# Side-chain swaps in a minibinder against a HepT-like protein

The target is a HepT-like domain-containing protein from Syntrophorhabdus sp. PtaB.Bin047, and the sequence used may represent one domain of it.

Target sequence: MLAPSLDVQIELDRIQKECEKLRRSHELFLAETNTETKEAYGSMMALVLHGVYAGIERVLRDIVRYFDGQLPVGSDWHAKLLVRACNPNPGVREAVISERTAAELGNLRSFSRLVESIYQSSLDFNRVSSMSERALNVVPAVINEIEGFTQSKHGPDL

The site is mostly helical. On the target, A40, Y41, M44, L47 and V48 form a largely nonpolar surface, accompanied by H50 and charged residues including E18, K21, R24, E36 and R58. The binder has 65 residues, with an acidic N-terminal loop followed by two helices.

Starting binder: DEDDDEDDEDDEDYEDREPLDELEEMEDEAYDALEKLSGGKNHDDGDKAAEKLNKLIKKFFKYFR

Predicted complex (target, then binder):
């Protein structure tokens, strides 16, 4: 196990790669006219979108666990994680992400749970496409805010 | 809403990372096959892409059920 800031950057690189797959899958979906192929791109887009959110959640979870010493508990711990990440923990750390970023991640979280719970054939791919656009717009901000956090907390000893 | 108790029990770093690594590999393989389809007109490419995507979908729902 490497230093936390090094592990974070590895995970951010993975999220960036996932985000590029999302961008490409979204482009392929929009351009495709064959029904079966378009549905395949739509399914790929939905799964990659889930992967983008899951990766971000994992990074936020690792940061909060490292600094705060514990994670939120209970049936709503995923939502509590986002609230905790966008608020400072006095004497321990600053906010990891902005409130605006946390709100968009909350929307992505709700959609990712939908993807987990329904068969692909029930998914509305136009909604997947709309959420993909929102994810592509917010992921750069998420990455910048996390990188800014790790640089301010770890300095040269990262 | 799904039961968080199952998620908490499955969140052990060691055990959860192995199944997630397999899902990521399968995702990459399905993505690569589907992306190739946009550049090629090979029937074998379409069959391979569909096969990889279907395997990924089955694994995904097995993991998250």
């Amino acid at each position: 196990m490497l230093a936390p800031s090094l592990d974070v950057q590895i995970e951010l690189d993975r999220i960036q790669k996932e985000c590029e797959k999302l961008r490409r899958s979204h482009e392929l979906f929009l351009a495709e006219t064959n029904t079966e192929t378009k549905e395949a791109y739509g399914s790929m887009m939905a799964l990659v979108l889930h992967g983008v959110y899951a990766g971000i959640e994992r990074v936020l979870r690792d940061i909060v666990r490292y600094f705060d010493g514990q994670l939120p508990v209970g049936s709503d711990w995923h939502a509590k994680l986002l609230v905790r990440a966008c608020n400072p923990n006095p004497g321990v750390r600053e906010a990891v992400i902005s409130e605006r970023t946390a709100a968009e991640l909350g929307n992505l979280r709700s959609f990712s749970r939908l993807v987990e719970s329904i068969y692909q054939s029930s998914l509305d791919f136009n909604r997947v496409s709309s959420m993909s656009e929102r994810a592509l717009n917010v992921v750069p901000a998420v990455i910048n805010e996390i990188e800014g956090f790790t640089q301010s907390k770890h300095g040269p000893d990262l | 809403d799904e039961d968080d108790d199952e998620d908490d029990e499955d969140d052990e770093d060691y055990e959860d990372r192995e199944p997630l690594d397999e899902l990521e590999e399968m995702e990459d393989e399905a993505y690569d096959a589907l992306e190739k389809l946009s550049g090629g007109k090979n029937h074998d490419d379409g069959d391979k892409a569909a096969e990889k995507l279907n395997k990924l979908i089955k694994k995904f729902f097995k993991y998250f059920r």

All structures and binding outcomes here come from computational prediction and have not been measured. Each design is made from, and compared with, the current lead, initially the starting binder. Swaps always refer to binder residues.

## The two binder helices

In design 1, A50→R + I57→V + F64→A pushes predicted binding upward. All lie in helix 2. Unlike alanine, binder R50 reaches the target, packing against E36 and A40 and forming a salt bridge with E36. Binder V57 sits against target S43, L47 and Q120, where isoleucine only grazes S43 and L47, while A64 gives up phenylalanine's packing on target H50 and E116. The pose shifts, so the gain may reflect a better overall seating. All three swaps carry forward into the current lead.

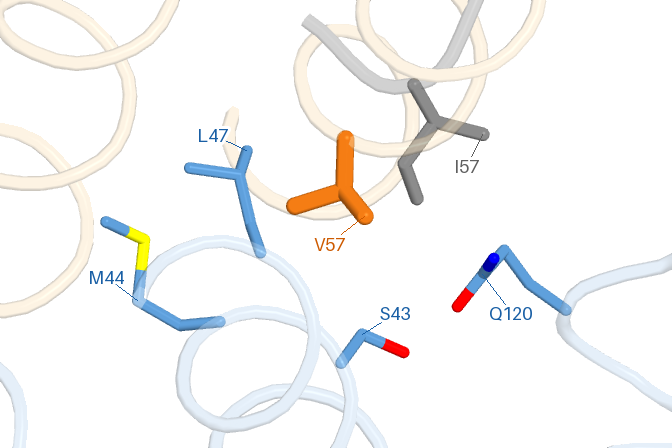
I57→V beside target S43, M44, L47 and Q120, with the old side chain gray, the new one orange and target residues blue. Each close-up shows one of several predicted models, with close polar atoms joined by dashes; the text counts only contacts that most of the models share.

With D16→E + E24→L + Y31→F (design 2), modelled binding comes out weaker than for the current lead. In helix 1, binder L24 trades a salt bridge with target R14 for packing on target E18. Binder F31 keeps tyrosine's contacts with target K21, R24 and M44, and loop position 16 has no stable contact either way. New contacts also appear elsewhere, leaving the decline without a clear explanation.

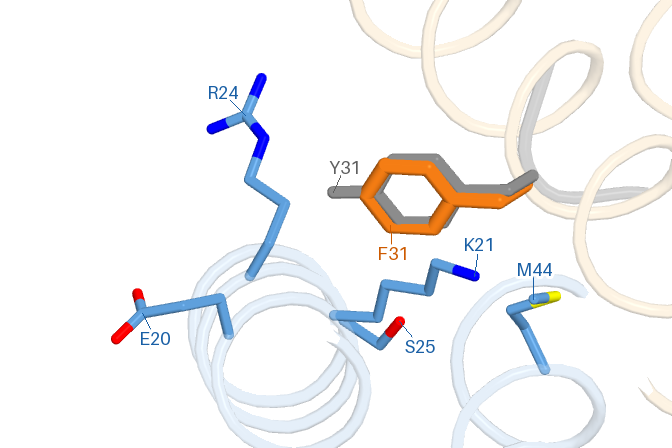
Y31→F beside target E20, K21, R24, S25 and M44.

The predicted interaction between the target and the A30→F + R50→S + F60→W variant (design 3) suffers greatly, and the binder cannot be placed reliably. In the current lead, A30 rests on target M44 and F60 on target L47 and H50. Larger side chains may crowd these spots, and serine cannot reproduce the salt bridge of binder R50.

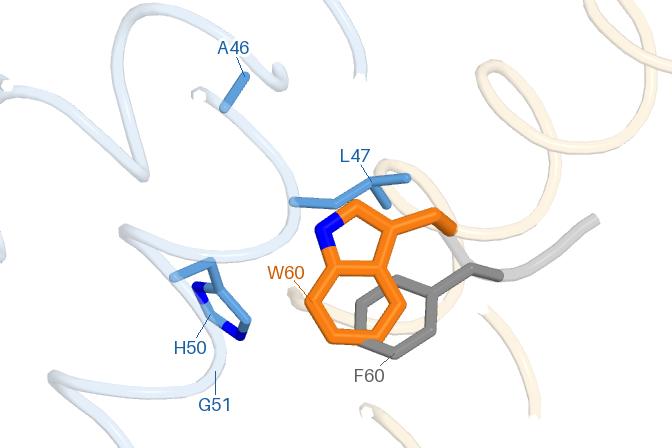
F60→W beside target A46, L47, H50 and G51.

The computed effect of E9→K + A30→F + E35→D (design 4) is a large reduction in target engagement, again with an uncertain pose. Binder E9 has no lasting contact to lose, but aspartate may be too short to keep binder E35's salt bridge with target R24. The recurrence of A30→F suggests limited room beside target M44, without proving it.

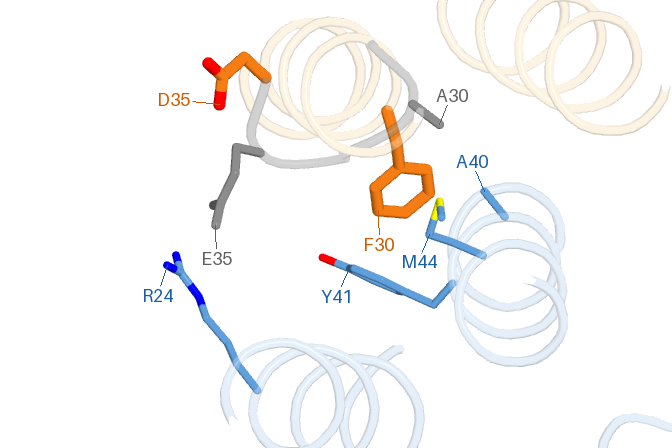
A30→F + E35→D beside target R24, A40, Y41 and M44.

In design 5, D16→N + D28→A + A30→Q + Y31→H drives predicted binding sharply downward, leaving no dependable pose. Alanine removes the charge that pairs binder D28 with target K21. Glutamine and histidine put polar groups where the current lead packs against target M44, which plausibly adds to the loss.

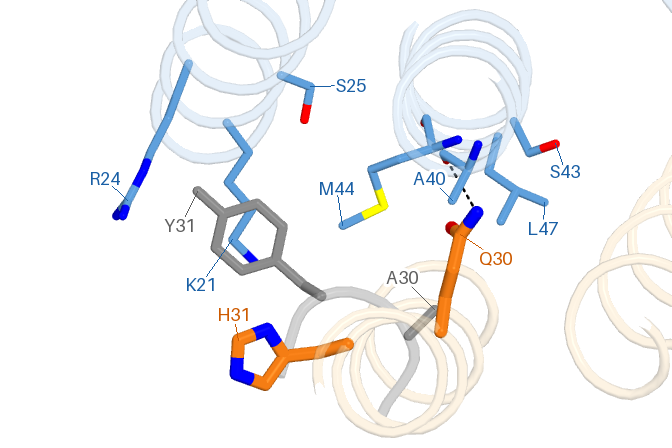
Y31→H + A30→Q beside target K21, R24, S25, A40, S43, M44 and L47.

With L34→E + S38→E + F60→H (design 6), modelled binding is far weaker, and the binder's position is unresolved. In the current lead, L34 lies against target S25, L28, Y41 and M44, and S38 hydrogen-bonds to target R24 and Y41. Burying carboxylates in this mostly nonpolar patch is probably costly, and histidine offers target L47 less nonpolar surface than phenylalanine.

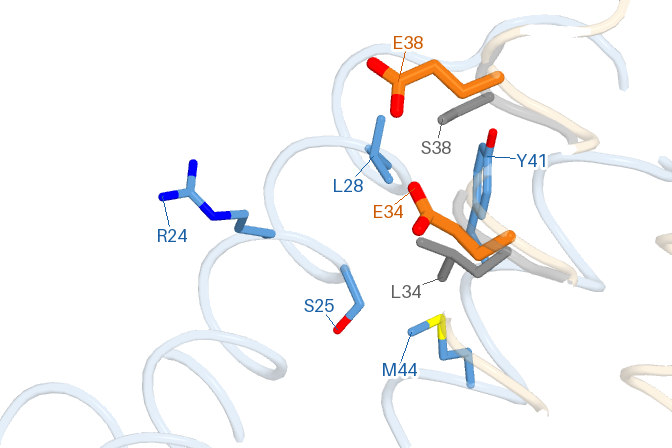
L34→E + S38→E beside target R24, S25, L28, Y41 and M44.

The computed interaction with the E35→Y + V57→I + F60→H variant (design 7) also suffers severely, with no trustworthy arrangement of the complex. Tyrosine cannot form a salt bridge with target R24, and histidine again replaces the ring on target L47 and H50. Binder I57 merely restores the starting residue, making the other swaps likelier causes.

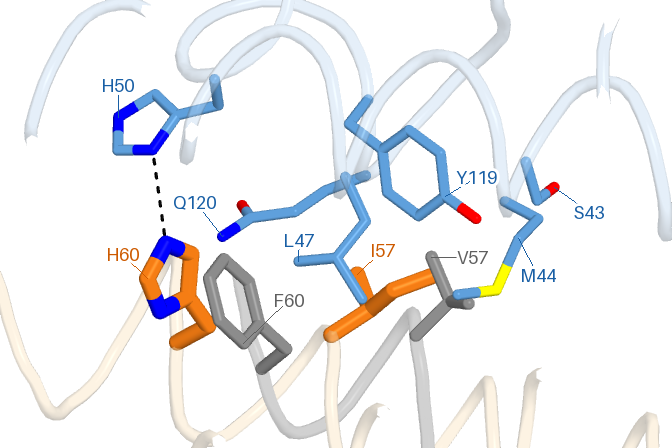
V57→I + F60→H beside target S43, M44, L47, H50, Y119 and Q120.

The predicted effect of L20→M + E27→R + L34→D + N54→T (design 8) is a steep fall in engagement, and the pose is again uncertain. Binder L20 and N54 only brush the target. Arginine at 27 could relieve repulsion from target E18 but forfeits the salt bridge with target K21, while aspartate brings charge to binder L34's nonpolar seat. Either could contribute.

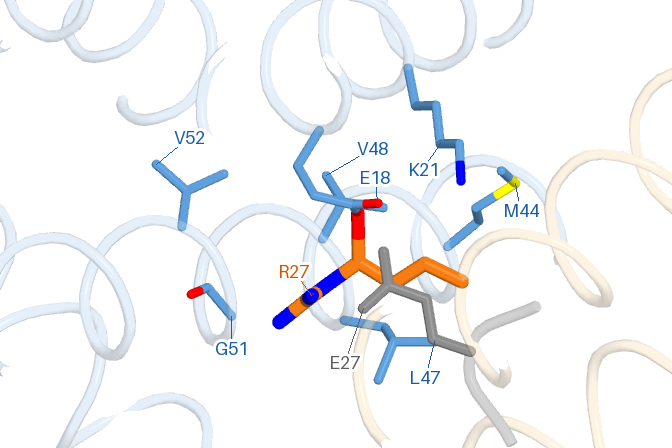
E27→R beside target E18, K21, M44, L47, V48, G51 and V52.

In design 9, E24→L + Y31→F + K59→E + F60→Y moves predicted binding upward. Binder Y60 keeps the ring packing on target L47 and H50 and adds a hydrogen bond to H50. Binder L24 exchanges its predecessor's salt bridge for packing on target R14 and E18, F31 preserves its contacts, and position 59 stays out of the interface. Binder E18 and D21 gain salt bridges with target R61 and R58, respectively.

Design 2 shares the first two swaps, so the difference lies in F60→Y, K59→E or keeping D16, with the new hydrogen bond a plausible contributor. All four swaps carry forward into the current lead.

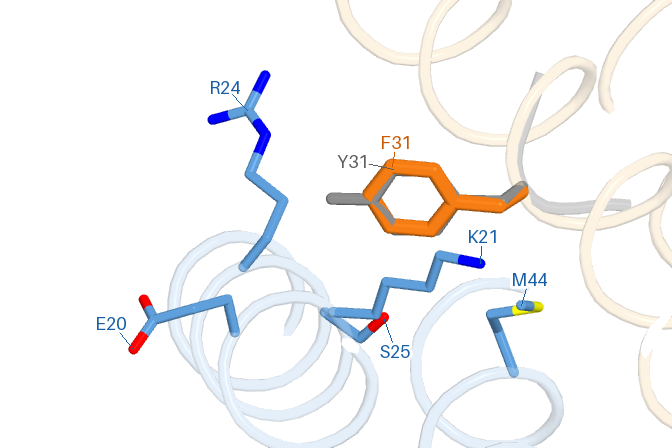
Y31→F beside target E20, K21, R24, S25 and M44.

## The N-terminal loop and helix contacts

With E2→D + D11→E + Y14→R + E22→R (design 10), modelled binding is much weaker than for the current lead. None of the new side chains holds a contact, and the old ones at most graze target R65 and L71. Nevertheless, the pose shifts, and binder E18 loses its salt bridge with target R61. Added positive charge may suit this arginine-rich edge poorly.

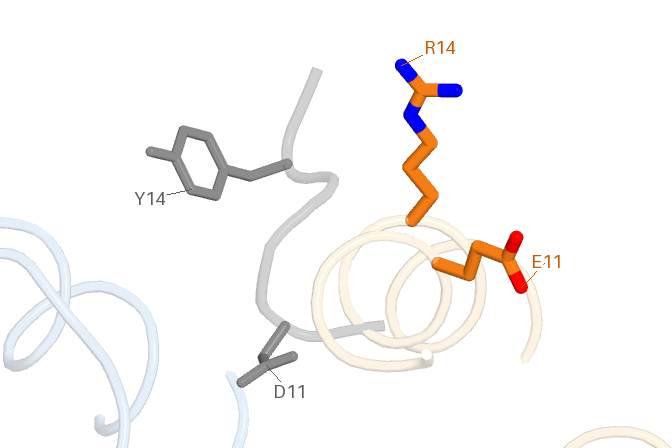
D11→E + Y14→R, with the old binder laid onto the new pose and no target residue near enough to draw.

The predicted interaction with the L24→Y + V57→W + Y60→G variant (design 11) suffers heavily. Binder Y24 adds a hydrogen bond to the backbone of target G51, and W57 reaches target V115 and L123. Glycine, however, loses all of binder Y60's contacts with target L47 and H50 and tends to destabilize helices. The pose shifts, and the new contacts evidently do not compensate.

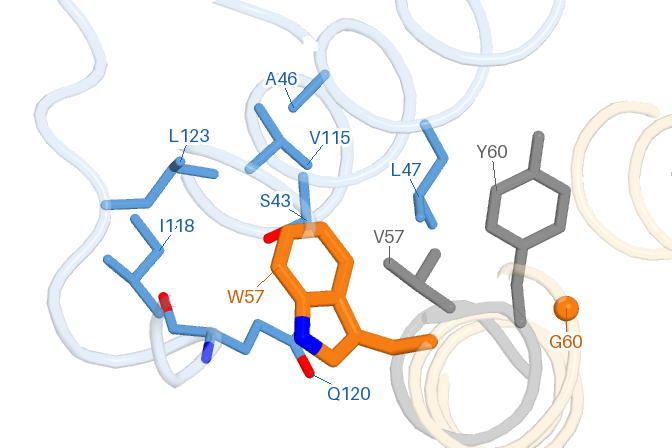
V57→W + Y60→G beside target S43, A46, L47, V115, I118, Q120 and L123.

The computed effect of A30→G + L37→I + R50→K (design 12) is a large drop in engagement. Binder G30 hardly reaches target M44, and I37 keeps target T37 but loses Y41. Binder K50 pairs with target E39, abandoning arginine's contacts with target E36, T37 and A40. Conserving charge or hydrophobicity appears insufficient when shape changes.

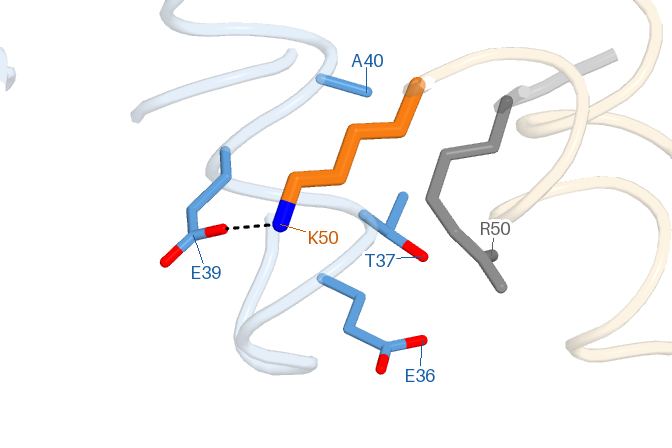
R50→K beside target E36, T37, E39 and A40.

In design 13, D11→E + S38→V + K58→E leaves predicted binding essentially where it was, and the current lead stands. Binder V38 gives up serine's hydrogen bonds but packs on target L28 and Y41, which may offset the loss. Binder E58 touches target Q120 instead of skimming Y119, and E11 makes no stable contact.

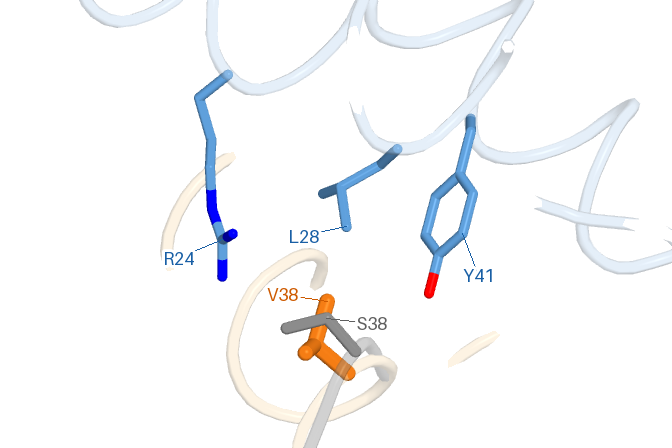
S38→V beside target R24, L28 and Y41.

With D11→E + E27→S + F31→W (design 14), modelled binding comes out about equal, so the current lead is retained. Binder S27 hydrogen-bonds to target E18 and K21, replacing a mixture of repulsion and attraction. Binder W31 keeps the packing on target K21, R24 and M44, suggesting room for a larger ring. Binder E35 loses its salt bridge with target R24 at no evident net cost.

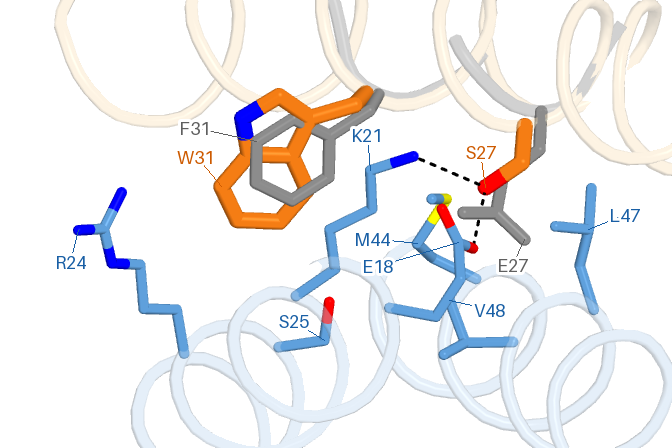
E27→S + F31→W beside target E18, K21, R24, S25, M44, L47 and V48.

The predicted interaction with the E9→Y + L37→I + V57→F + K58→D variant (design 15) suffers greatly. Binder F57 reaches target V115, Q120 and L123 but loses valine's contacts with target S43, M44 and Y119. Binder I37 loosens from target T37 and Y41, Y9 and D58 hold no contact, and binder R50 loses its salt bridge. As in design 11, a bulky residue at 57 may disturb how helix 2 sits.

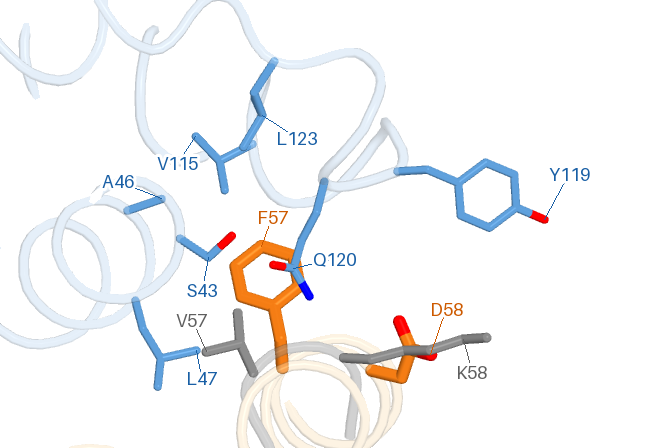
V57→F + K58→D beside target S43, A46, L47, V115, Y119, Q120 and L123.

## The ends of the interface

The computed effect of E18→K + L23→G + F61→L (design 16) is a much reduced engagement. Binder F61 spans target A46, L47, H50, V115, E116 and Y119, whereas leucine retains only V115, probably underfilling the pocket. Charge reversal at binder position 18 removes the salt bridge with target R61, and glycine at 23 may weaken helix 1.

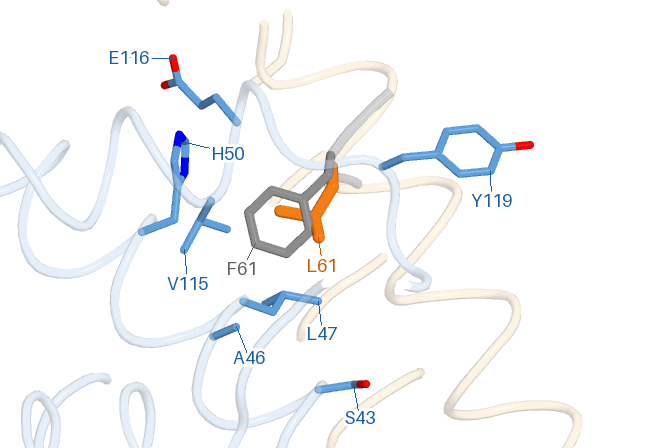
F61→L beside target S43, A46, L47, H50, V115, E116 and Y119.

In design 17, L53→K + Y60→D + A64→V sends predicted binding far downward, and no reliable pose emerges. Charges replace binder L53, which packs on target A40 and M44, and Y60, which covers target L47 and H50. Burying them is probably more disruptive than enlarging the lightly touching binder A64.

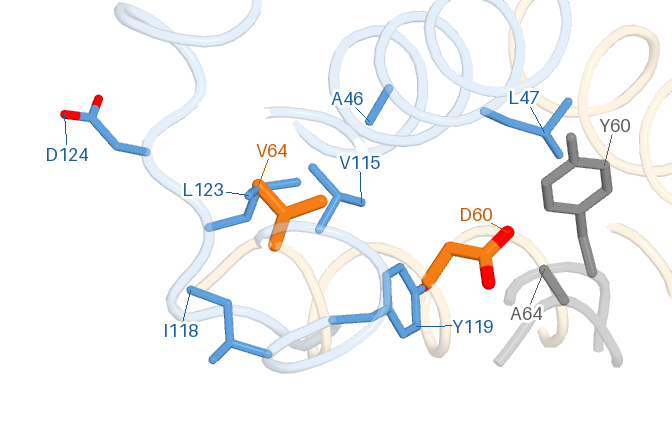
Y60→D + A64→V, with the variant laid onto the earlier design's pose, beside target A46, L47, V115, I118, Y119, L123 and D124.

With L20→I + L24→Y + L37→F + R50→K (design 18), modelled binding is far weaker. Binder I20 and F37 keep their predecessors' partners, and Y24 adds hydrogen bonds to the backbone of target G51 and G55. Binder K50 retains only target A40, losing E36 and T37. The parallel with design 12 points to the arginine, although L24→Y also recurs from design 11.

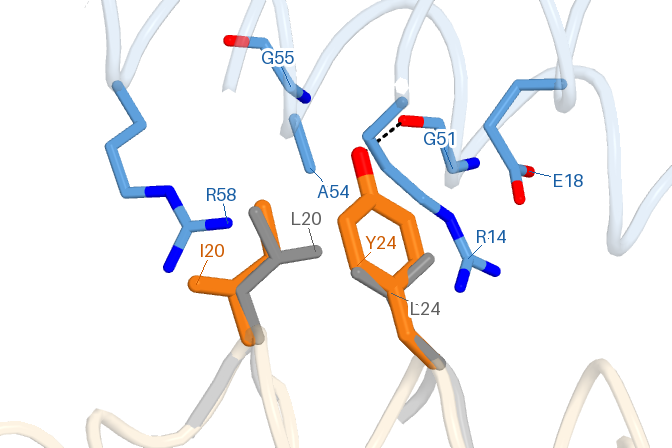
L24→Y + L20→I beside target R14, E18, G51, A54, G55 and R58.

The predicted interaction with the D11→E + D13→E + Y63→V variant (design 19) is essentially unaffected, and the current lead stays. These loop and helix 2 positions make little or no contact before or after. The loop swaps also preserve negative charge, which may explain their tolerance.

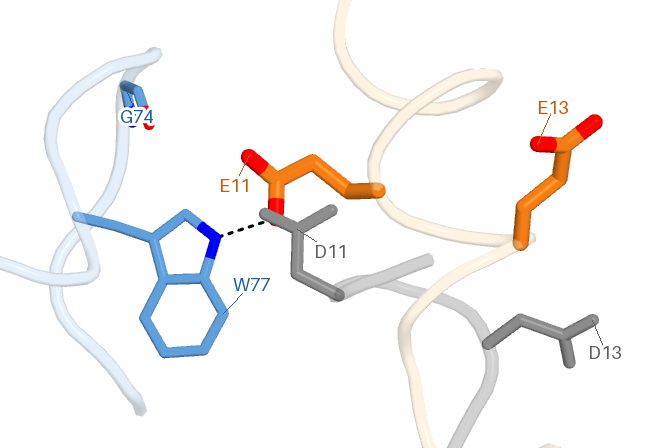
D13→E + D11→E near target G74 and W77, with the old binder laid onto the new pose.

## The interface as a whole

Design 9 is the best overall, combining E24→L + Y31→F + A50→R + I57→V + K59→E + F60→Y + F64→A. Its interface is modelled with confidence, and its predicted binding far exceeds that of the starting binder.

Final binder: DEDDDEDDEDDEDYEDREPLDELLEMEDEAFDALEKLSGGKNHDDGDKAREKLNKLVKEYFKYAR

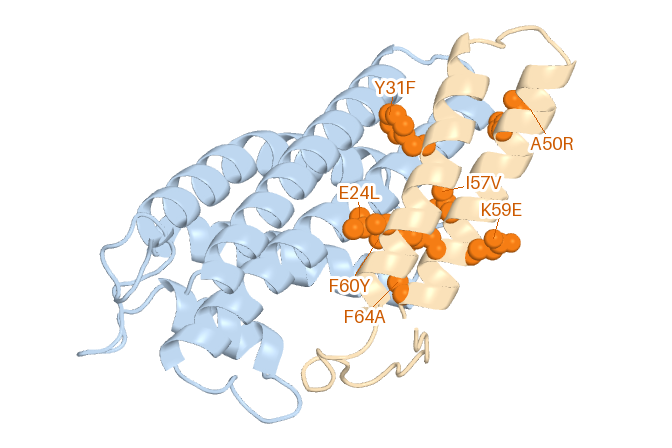
The final complex, with the target pale blue, the binder pale orange and side chains that differ from the start as orange spheres.

Because swaps come in groups, preferences at individual positions remain inferences. The predictions favor a nonpolar core over target Y41, M44 and L47, built from a small alanine at binder position 30, an aromatic ring at 31, leucines at 34, 37 and 53, and a compact valine at 57. Near target H50, they favor tyrosine at binder position 60 and phenylalanine at 61. Around this core, they favor binder R50 facing target E36, and acidic binder residues at 18, 21 and 28 facing target R61, R58 and K21. Binder positions 11, 13, 27, 38, 58 and 63 appear more forgiving.

The predictions argue against charge at binder positions 34, 53 and 60, bulky rings at 30 and 57, glycine in the helices, lysine in place of R50 and added positive charge near the N-terminal loop.